Reading the interface of a minibinder for glucose 1-dehydrogenase 2

The target is bacterial glucose 1-dehydrogenase 2. The site combines a helical surface, faced by the first helix of a 65-residue minibinder, with a strand, faced by the binder's third strand.

Target sequence: MSLHGKTALVTGSSKGIGRAIALRFAEKGADIVINYSRDKSAADEVQKAAEEYGVRAVSVQADVSRVPQIELLFQEALSAFGQIDVVVANAGIEEVNIPVADVREEDSDLLFRVNTKGPYFVLQAAARHMPPWYVNVESKAGH

Starting binder: MYRFRIVIFGDTELAATIDLPAYDGEDELVRRAVQAVLEIMREHKPDRFVIIIFRDEDDAPAERR

This is the structural model for those sequences.
Amino acid sequence: MSLHGKTALVTGSSKGIGRAIALRFAEKGADIVINYSRDKSAADEVQKAAEEYGVRAVSVQADVSRVPQIELLFQEALSAFGQIDVVVANAGIEEVNIPVADVREEDSDLLFRVNTKGPYFVLQAAARHMPPWYVNVESKAGH
Amino acid sequence: MYRFRIVIFGDTELAATIDLPAYDGEDELVRRAVQAVLEIMREHKPDRFVIIIFRDEDDAPAERR
């Protein structure tokens, strides 16, 4: 089974679990959007490793705890590949840029990890951008 | 420990949620996540889909970092 002809966007993919997922998708033939917030050189290494599998890859800086940067990330991915078929919301799960103190009121830290911050906003952006933008290249309605 | 959830969208709405069991290491989590995506794409063929992987730490003492 392969992912040829598919594009995968993986948040927080310059290291850790996100990197491993991105490289395995590349091994299966997907084009990859790599996301990092601070460590460009690590992201560039992941991009080179993905390209060695014969796929295309781009590295995009975006702090996915910030909605406008999530929007830019999706627009860059669409500009590079014209489509996004798989989204992995990993960086917000690692959450490094949101102080836990910000979320103390909601508290439940563990349950909160599932439902807030990066993963939620990445999911929201995916829901907004995936169907209309891909089809809109043809329909020109701007949806 | 790592757990994750796959969320699949079809027709702009939630089409499925798959909860996977806890795994002790990142390698096994990654292997299972990729395998699940491949199986979903083979068995289903939604008009489009988004797969969200959430990492969940079941041991919730506050000292994770």

All structures and outcomes here are computed at the binding interface, not measured. Each mutant is built on the current lead, the best design so far, and compared with it. Substituted residues belong to the binder, and the partners they touch belong to the target.

In the starting design, strand residue Phe49 rests on target Val86, while loop residues Thr12, Tyr23 and Arg65 have no steady partner. Does combining T12F, Y23S, F49I and R65N reduce predicted binding?

Result: No, it increases it. The binder shifts, Phe12 meets Trp133, and Ile49 forms backbone hydrogen bonds with Asp85 and Val87. Strand pairing and aromatic packing may both help, though neither is tested alone. This mutant becomes the current lead.

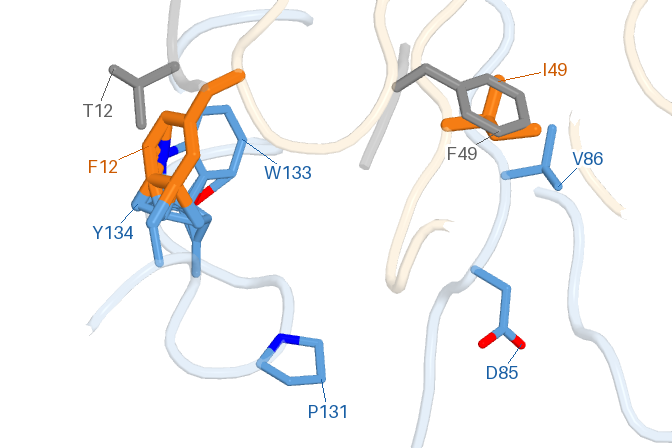
F49I and T12F near target Asp85, Val86 and Trp133, with old side chains gray, new ones orange and target residues blue. Throughout, dashed lines are the polar contacts of just the one model drawn; a bond that most other predictions lack is treated as absent in the text.

Helix residue Val34 lies against target Arg24 and Phe25. What would you expect V34E to do to binding?

Result: Weaken it greatly, the prediction says. Glu34 forms salt bridges with Arg24 and Lys28, but the binder moves, and its Val37 leaves Phe25 while its Leu38 leaves Lys28. In this setting, the lost packing may outweigh the paired charges.

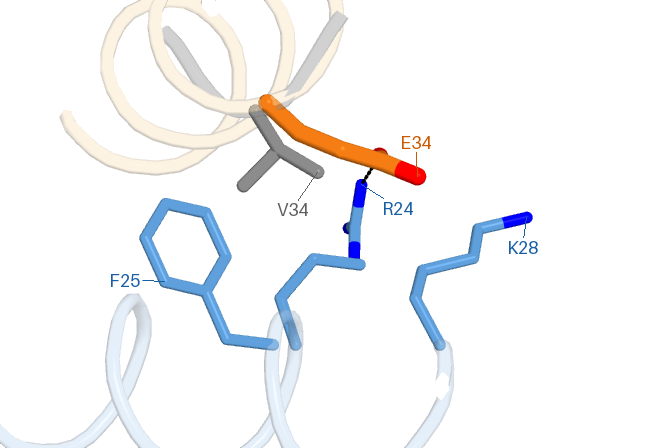
V34E with target Arg24, Phe25 and Lys28.

Strand residue Phe9 touches Leu123, and Ile51 pairs with the target strand and covers Val88. In the loops, Arg48 contacts Met130, Pro131 and Trp133, and Glu57 is free. Do F9V, R48V, I51Y and E57H favour binding or disfavour it?

Result: They strongly disfavour predicted binding. Tyr51 keeps the pairing, but Val9 only grazes Leu123, Val48 lacks the hydrogen bond to Pro131, and binder Phe12 leaves Trp133. No single cause stands out.

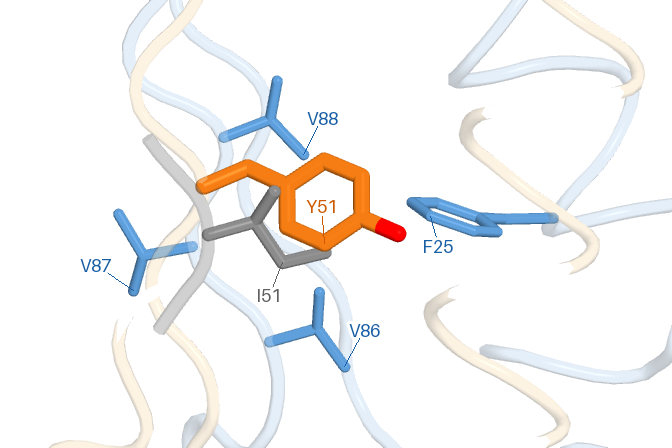
I51Y with target Phe25, Val86, Val87 and Val88.

Helix residue Glu26 touches Ile17. In the loops, Asp47 brushes Asp85, while Asp59 and Pro61 have no steady partner. Do E26L, D47H, D59F and P61F confer improved recognition?

Result: No, predicted recognition is far worse, and no reliable placement emerges. Trading acidic residues and a proline for mostly greasy ones might unsettle the binder, but there are no contacts to check.

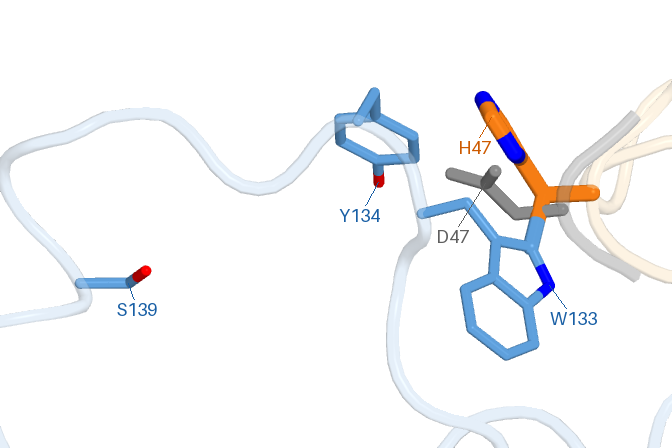
D47H with target Trp133, Tyr134 and Ser139.

Arg64, in the binder's tail, has no steady partner. Is binding gained or reduced with R64D?

Result: Neither; predicted binding is about unchanged, and the lead stays. The binder shifts a little way into new contacts, its Phe12 reaching Ala126, but Asp64 remains free, which probably explains why reversing the charge matters so little.

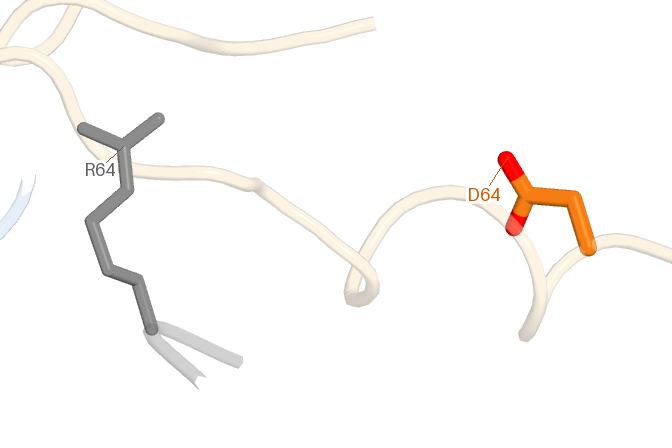
R64D, with the old binder overlaid on the new pose and no target residue close enough to draw.

On the helix, Leu38 touches Met1, Leu3 and Lys28, and Glu39 brushes Met1. Strand residue Val50 contacts Val87 and Leu123, and tail residue Glu63 is free. Judge the mutant with L38Y, E39K, V50Q and E63K: does binding drop?

Result: Yes, predicted binding drops sharply, leaving no trustworthy pose. A polar glutamine between greasy partners and a bulky tyrosine on the helix are both plausible causes.

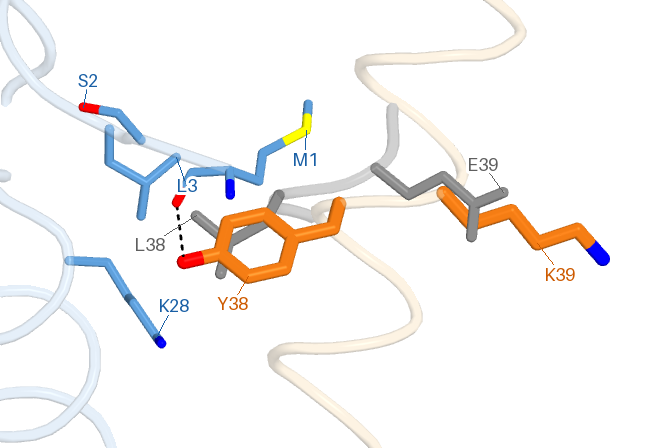
L38Y and E39K with target Met1, Ser2, Leu3 and Lys28.

Loop residue Phe12 rests on Trp133, Leu38 has the partners just described, and Glu57 is free. Does combining F12R, L38Y and E57R reduce binding?

Result: Yes, the prediction falls steeply. In a shifted pose, Arg12 meets Tyr134 instead, Tyr38 misses Leu3, and Arg57 skims Val96. Lost hydrophobic packing at 12 or 38 may be responsible.

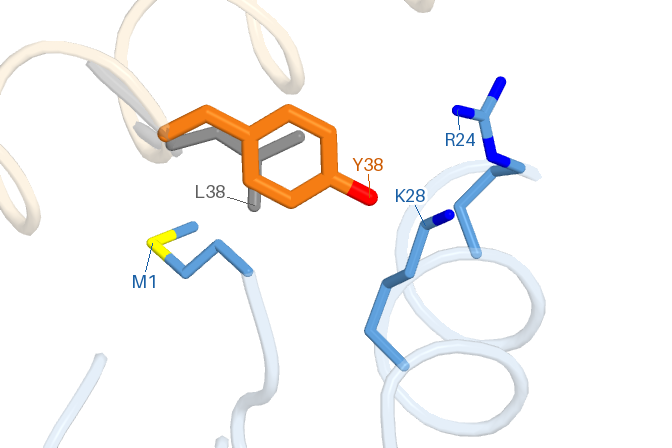
L38Y with target Met1, Arg24 and Lys28, the old binder overlaid on the new pose.

Helix residue Val30 touches Ile17, Ala20 and Ile21, Val34 touches Arg24 and Phe25, and strand residue Ile51 covers Val88. What would you expect from V30A, V34E and I51L together?

Result: Stronger predicted binding, making this the current lead. Glu34 bridges to Arg24 and Lys28 while also touching Phe25. Ala30 sits against Ala20, Ile21 and Arg24, and Leu51 preserves the strand contacts. Since V34E alone fares badly, one or both companions probably accommodate it, perhaps because the smaller alanine lets the helix settle.

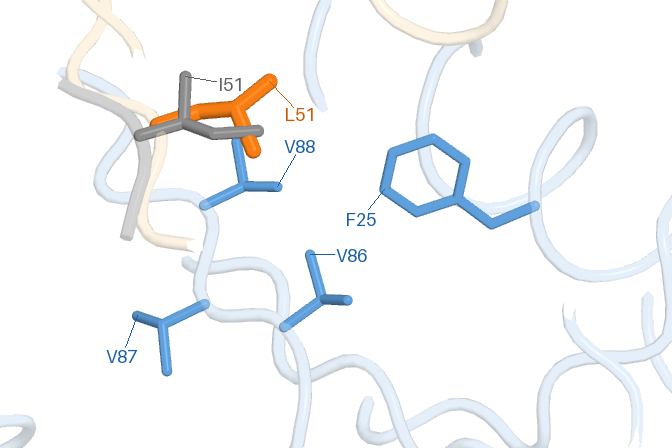
I51L with target Phe25, Val86, Val87 and Val88.

On the helix, Glu26 now touches Gly16 and Ile17, and Met41 touches Leu3 and Lys6. Loop residue Asp47 brushes Asp85, and Asp59 is free. Do E26P, M41Y, D47R and D59L favour binding or disfavour it?

Result: They disfavour it in the model. Tyr41 adds Val86, but Pro26 loses Gly16 and binder Ile53 leaves Val88. Proline, lacking a backbone NH, may disturb the helix, though it is not tested alone.

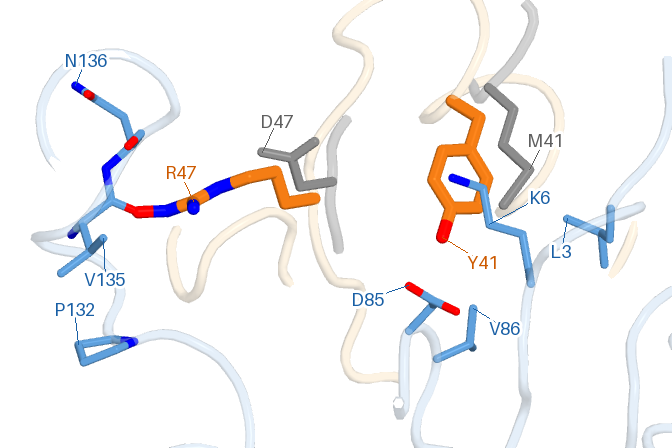
M41Y and D47R with target Leu3, Lys6, Asp85, Val86 and Pro132.

Helix residue Leu29 leans on Ile17. Does L29F confer improved recognition?

Result: No, predicted recognition worsens. Phe29 still touches Ile17, but the binder shifts, suggesting that the rigid ring fits less comfortably than an aliphatic chain.

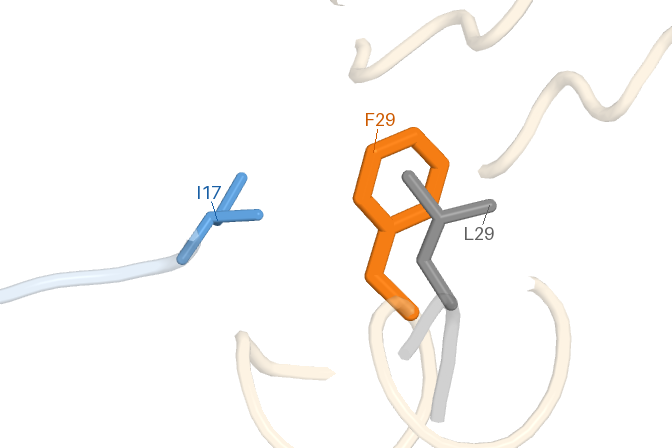
L29F with target Ile17.

Ile49 and Leu51 pair with the target strand and cover Val86 and Val88, while loop residue Asp11 is free. Is binding gained or reduced with D11N, I49M and L51W?

Result: Greatly reduced, by prediction, with no dependable pose. Tryptophan may be too large here; tyrosine at 51 also appears in a poor mutant, though neither is isolated.

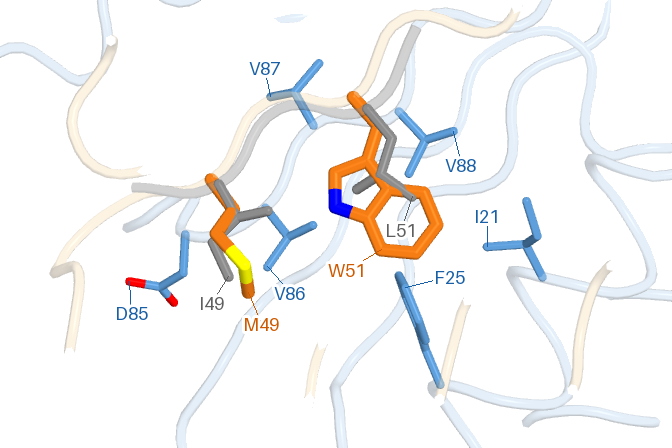
L51W and I49M with target Ile21, Phe25, Val86 and Val88.

Helix residue Arg31 lies against Arg24. Judge the R31Q mutant: does binding drop?

Result: Yes, predicted binding drops. Gln31 still touches Arg24, while binder Ile53 loses Val88. Removing a like charge might seem helpful, and the contacts do not clearly explain the decline.

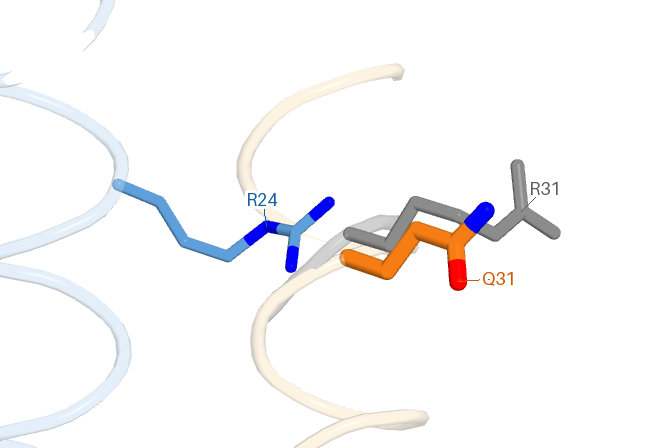
R31Q with target Arg24.

Helix residues Val37 and Met41 touch Phe25 and the Leu3–Lys6 pair, respectively. Strand residue Ile53 contacts Ile17, Val88 and Asn90. Does combining V37I, M41I and I53A reduce binding?

Result: Yes, markedly, in the prediction. Ile37 keeps Phe25, but Ile41 scarcely reaches its partners, and Ala53 makes only backbone hydrogen bonds, to Ala89 and Ala91. Shorter side chains probably leave gaps.

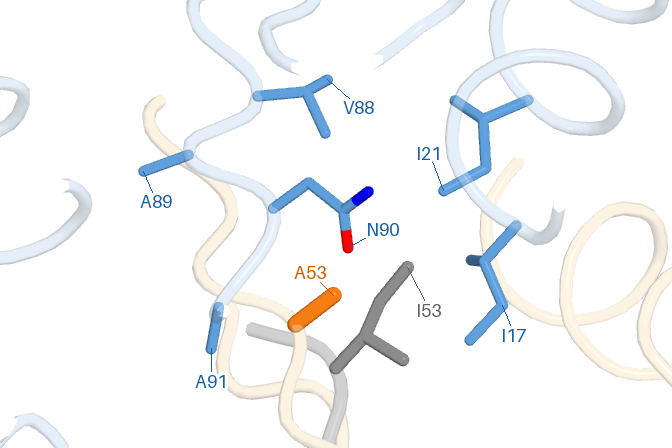
I53A with target Ile17, Val88, Ala89, Asn90 and Ala91.

Helix residue Asp27 brushes Ala20 and Arg24, Ile49 covers Val86, and Ile53 has the same partners as before. What would you expect D27S, I49V and I53T to do?

Result: Probably weaken binding. Ser27 loses contact and Val49 keeps its partners. Thr53 hydrogen bonds to Asn90 and Ala91 but gives up Ile17 and Val88, so polar gains may not repay lost hydrophobic cover.

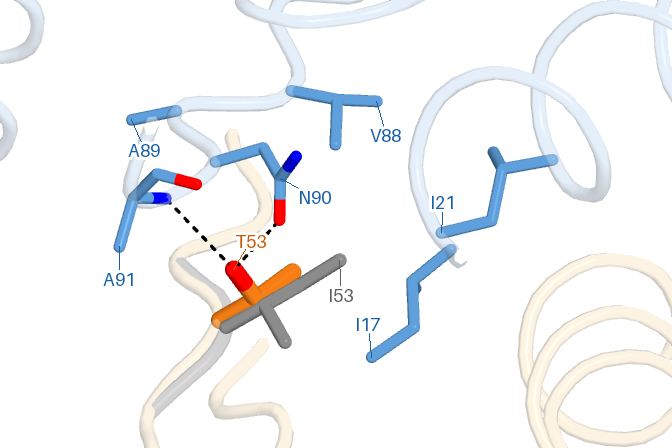
I53T with target Ile17, Val88, Asn90 and Ala91.

Consider Leu29 again, against Ile17. Does L29I favour binding or disfavour it?

Result: Neither, the model suggests, so the lead stays. Ile29 keeps Ile17, although binder Glu34 loses its bridge to Lys28 and binder Ile53 leaves Val88. An aliphatic chain of similar size seems sufficient.

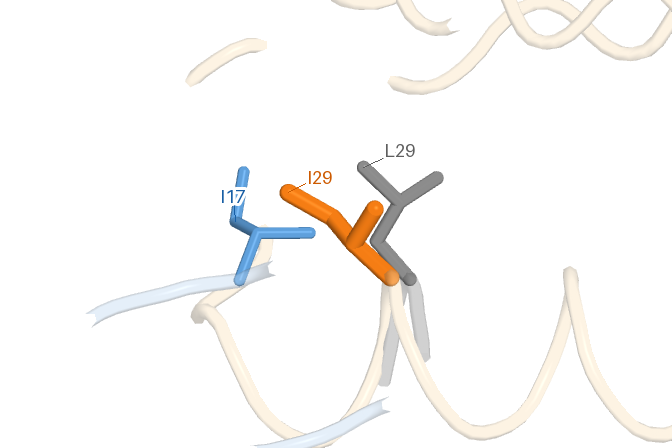
L29I with target Ile17, the old binder overlaid on the new pose.

Glu34 bridges to Arg24 and Lys28, Val37 touches Phe25, and loop residue Arg48 touches Met130. Do E34R, V37D and R48K confer improved recognition?

Result: No, predicted recognition is much worse, and the binder finds no convincing position. Arginine would face positive charges and aspartate a greasy ring, either of which could be costly.

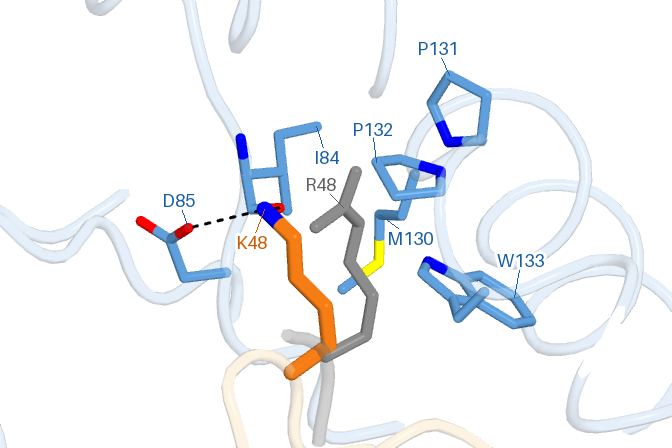
R48K with target Asp85, Met130, Pro131 and Trp133.

Arg48 sits just before the binder's third strand, against Met130. Is binding gained or reduced with R48S?

Result: Gained, in the prediction, and this becomes the current lead. Ser48 keeps Met130, while binder Asp47 reaches Pro131 and binder Val50 regains Val87. A small polar residue may let this junction sit closer.

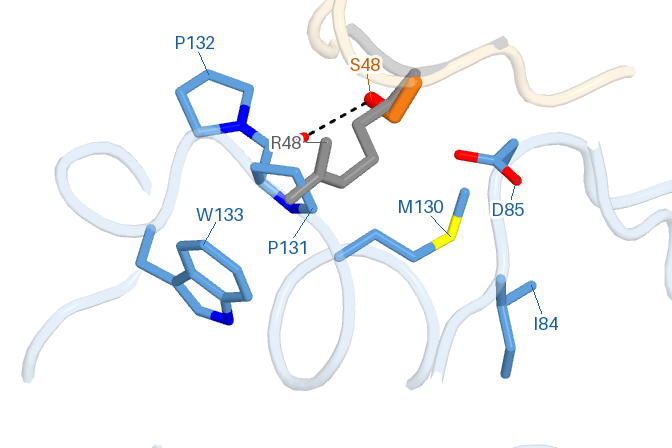
R48S with target Asp85, Met130, Pro131 and Trp133.

Loop residue Asp11 brushes Pro132, Arg31 touches Arg24, and Glu34 bridges to Arg24 and Lys28. Judge the mutant with D11E, R31D and E34S: does binding drop?

Result: Yes, predicted binding drops. Asp31 forms a salt bridge with Arg24, but Ser34 touches only Phe25, and the binder's Asp47 and Val50 lose their recent gains. The relocated acid apparently cannot compensate.

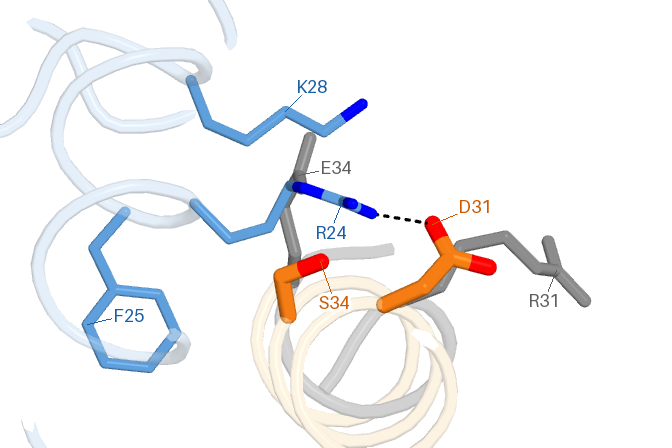
E34S and R31D with target Arg24, Phe25 and Lys28.

The best design overall is the R48S mutant, which also carries T12F, Y23S, V30A, V34E, F49I, I51L and R65N. It is predicted to bind far better than the start, with a confidently modelled interface.

Final binder: MYRFRIVIFGDFELAATIDLPASDGEDELARRAEQAVLEIMREHKPDSIVLIIFRDEDDAPAERN

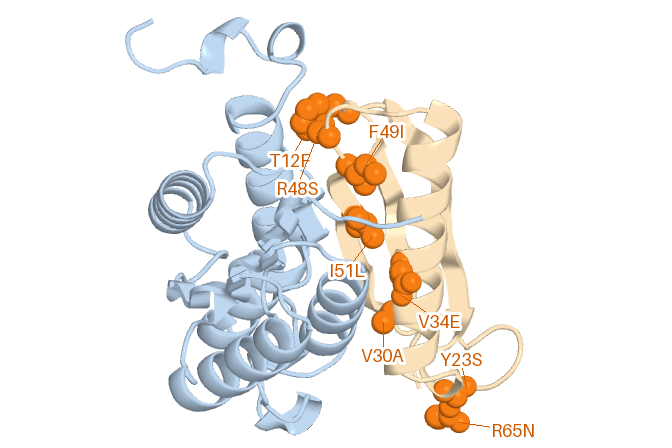
The final complex, with the target pale blue, the binder pale orange and side chains that differ from the start as orange spheres.

What does this target want? The predictions favour a binder strand that pairs with target Asp85, Val87 and Ala89, with aliphatic side chains at binder positions 49 to 53 and serine at 48. On the binder helix, they favour leucine or isoleucine at 29, arginine at 31, and hydrophobic Val37, Leu38 and Met41 over target Phe25 and Leu3. Binder Glu34 suits target Arg24 and Lys28, but succeeds only in designs that also carry Ala30 and Leu51. Binder Phe12 covers the greasy patch around target Leu123 and Ala126.

The predictions disfavour phenylalanine at 29 and glutamine at 31. Less certainly, since these come in combinations, they warn against large rings at 38 and 51, small side chains at 53, and polar or charged replacements at 12, 37 and 50. A new salt bridge or hydrogen bond is no guarantee of better predicted binding when the packing around it suffers.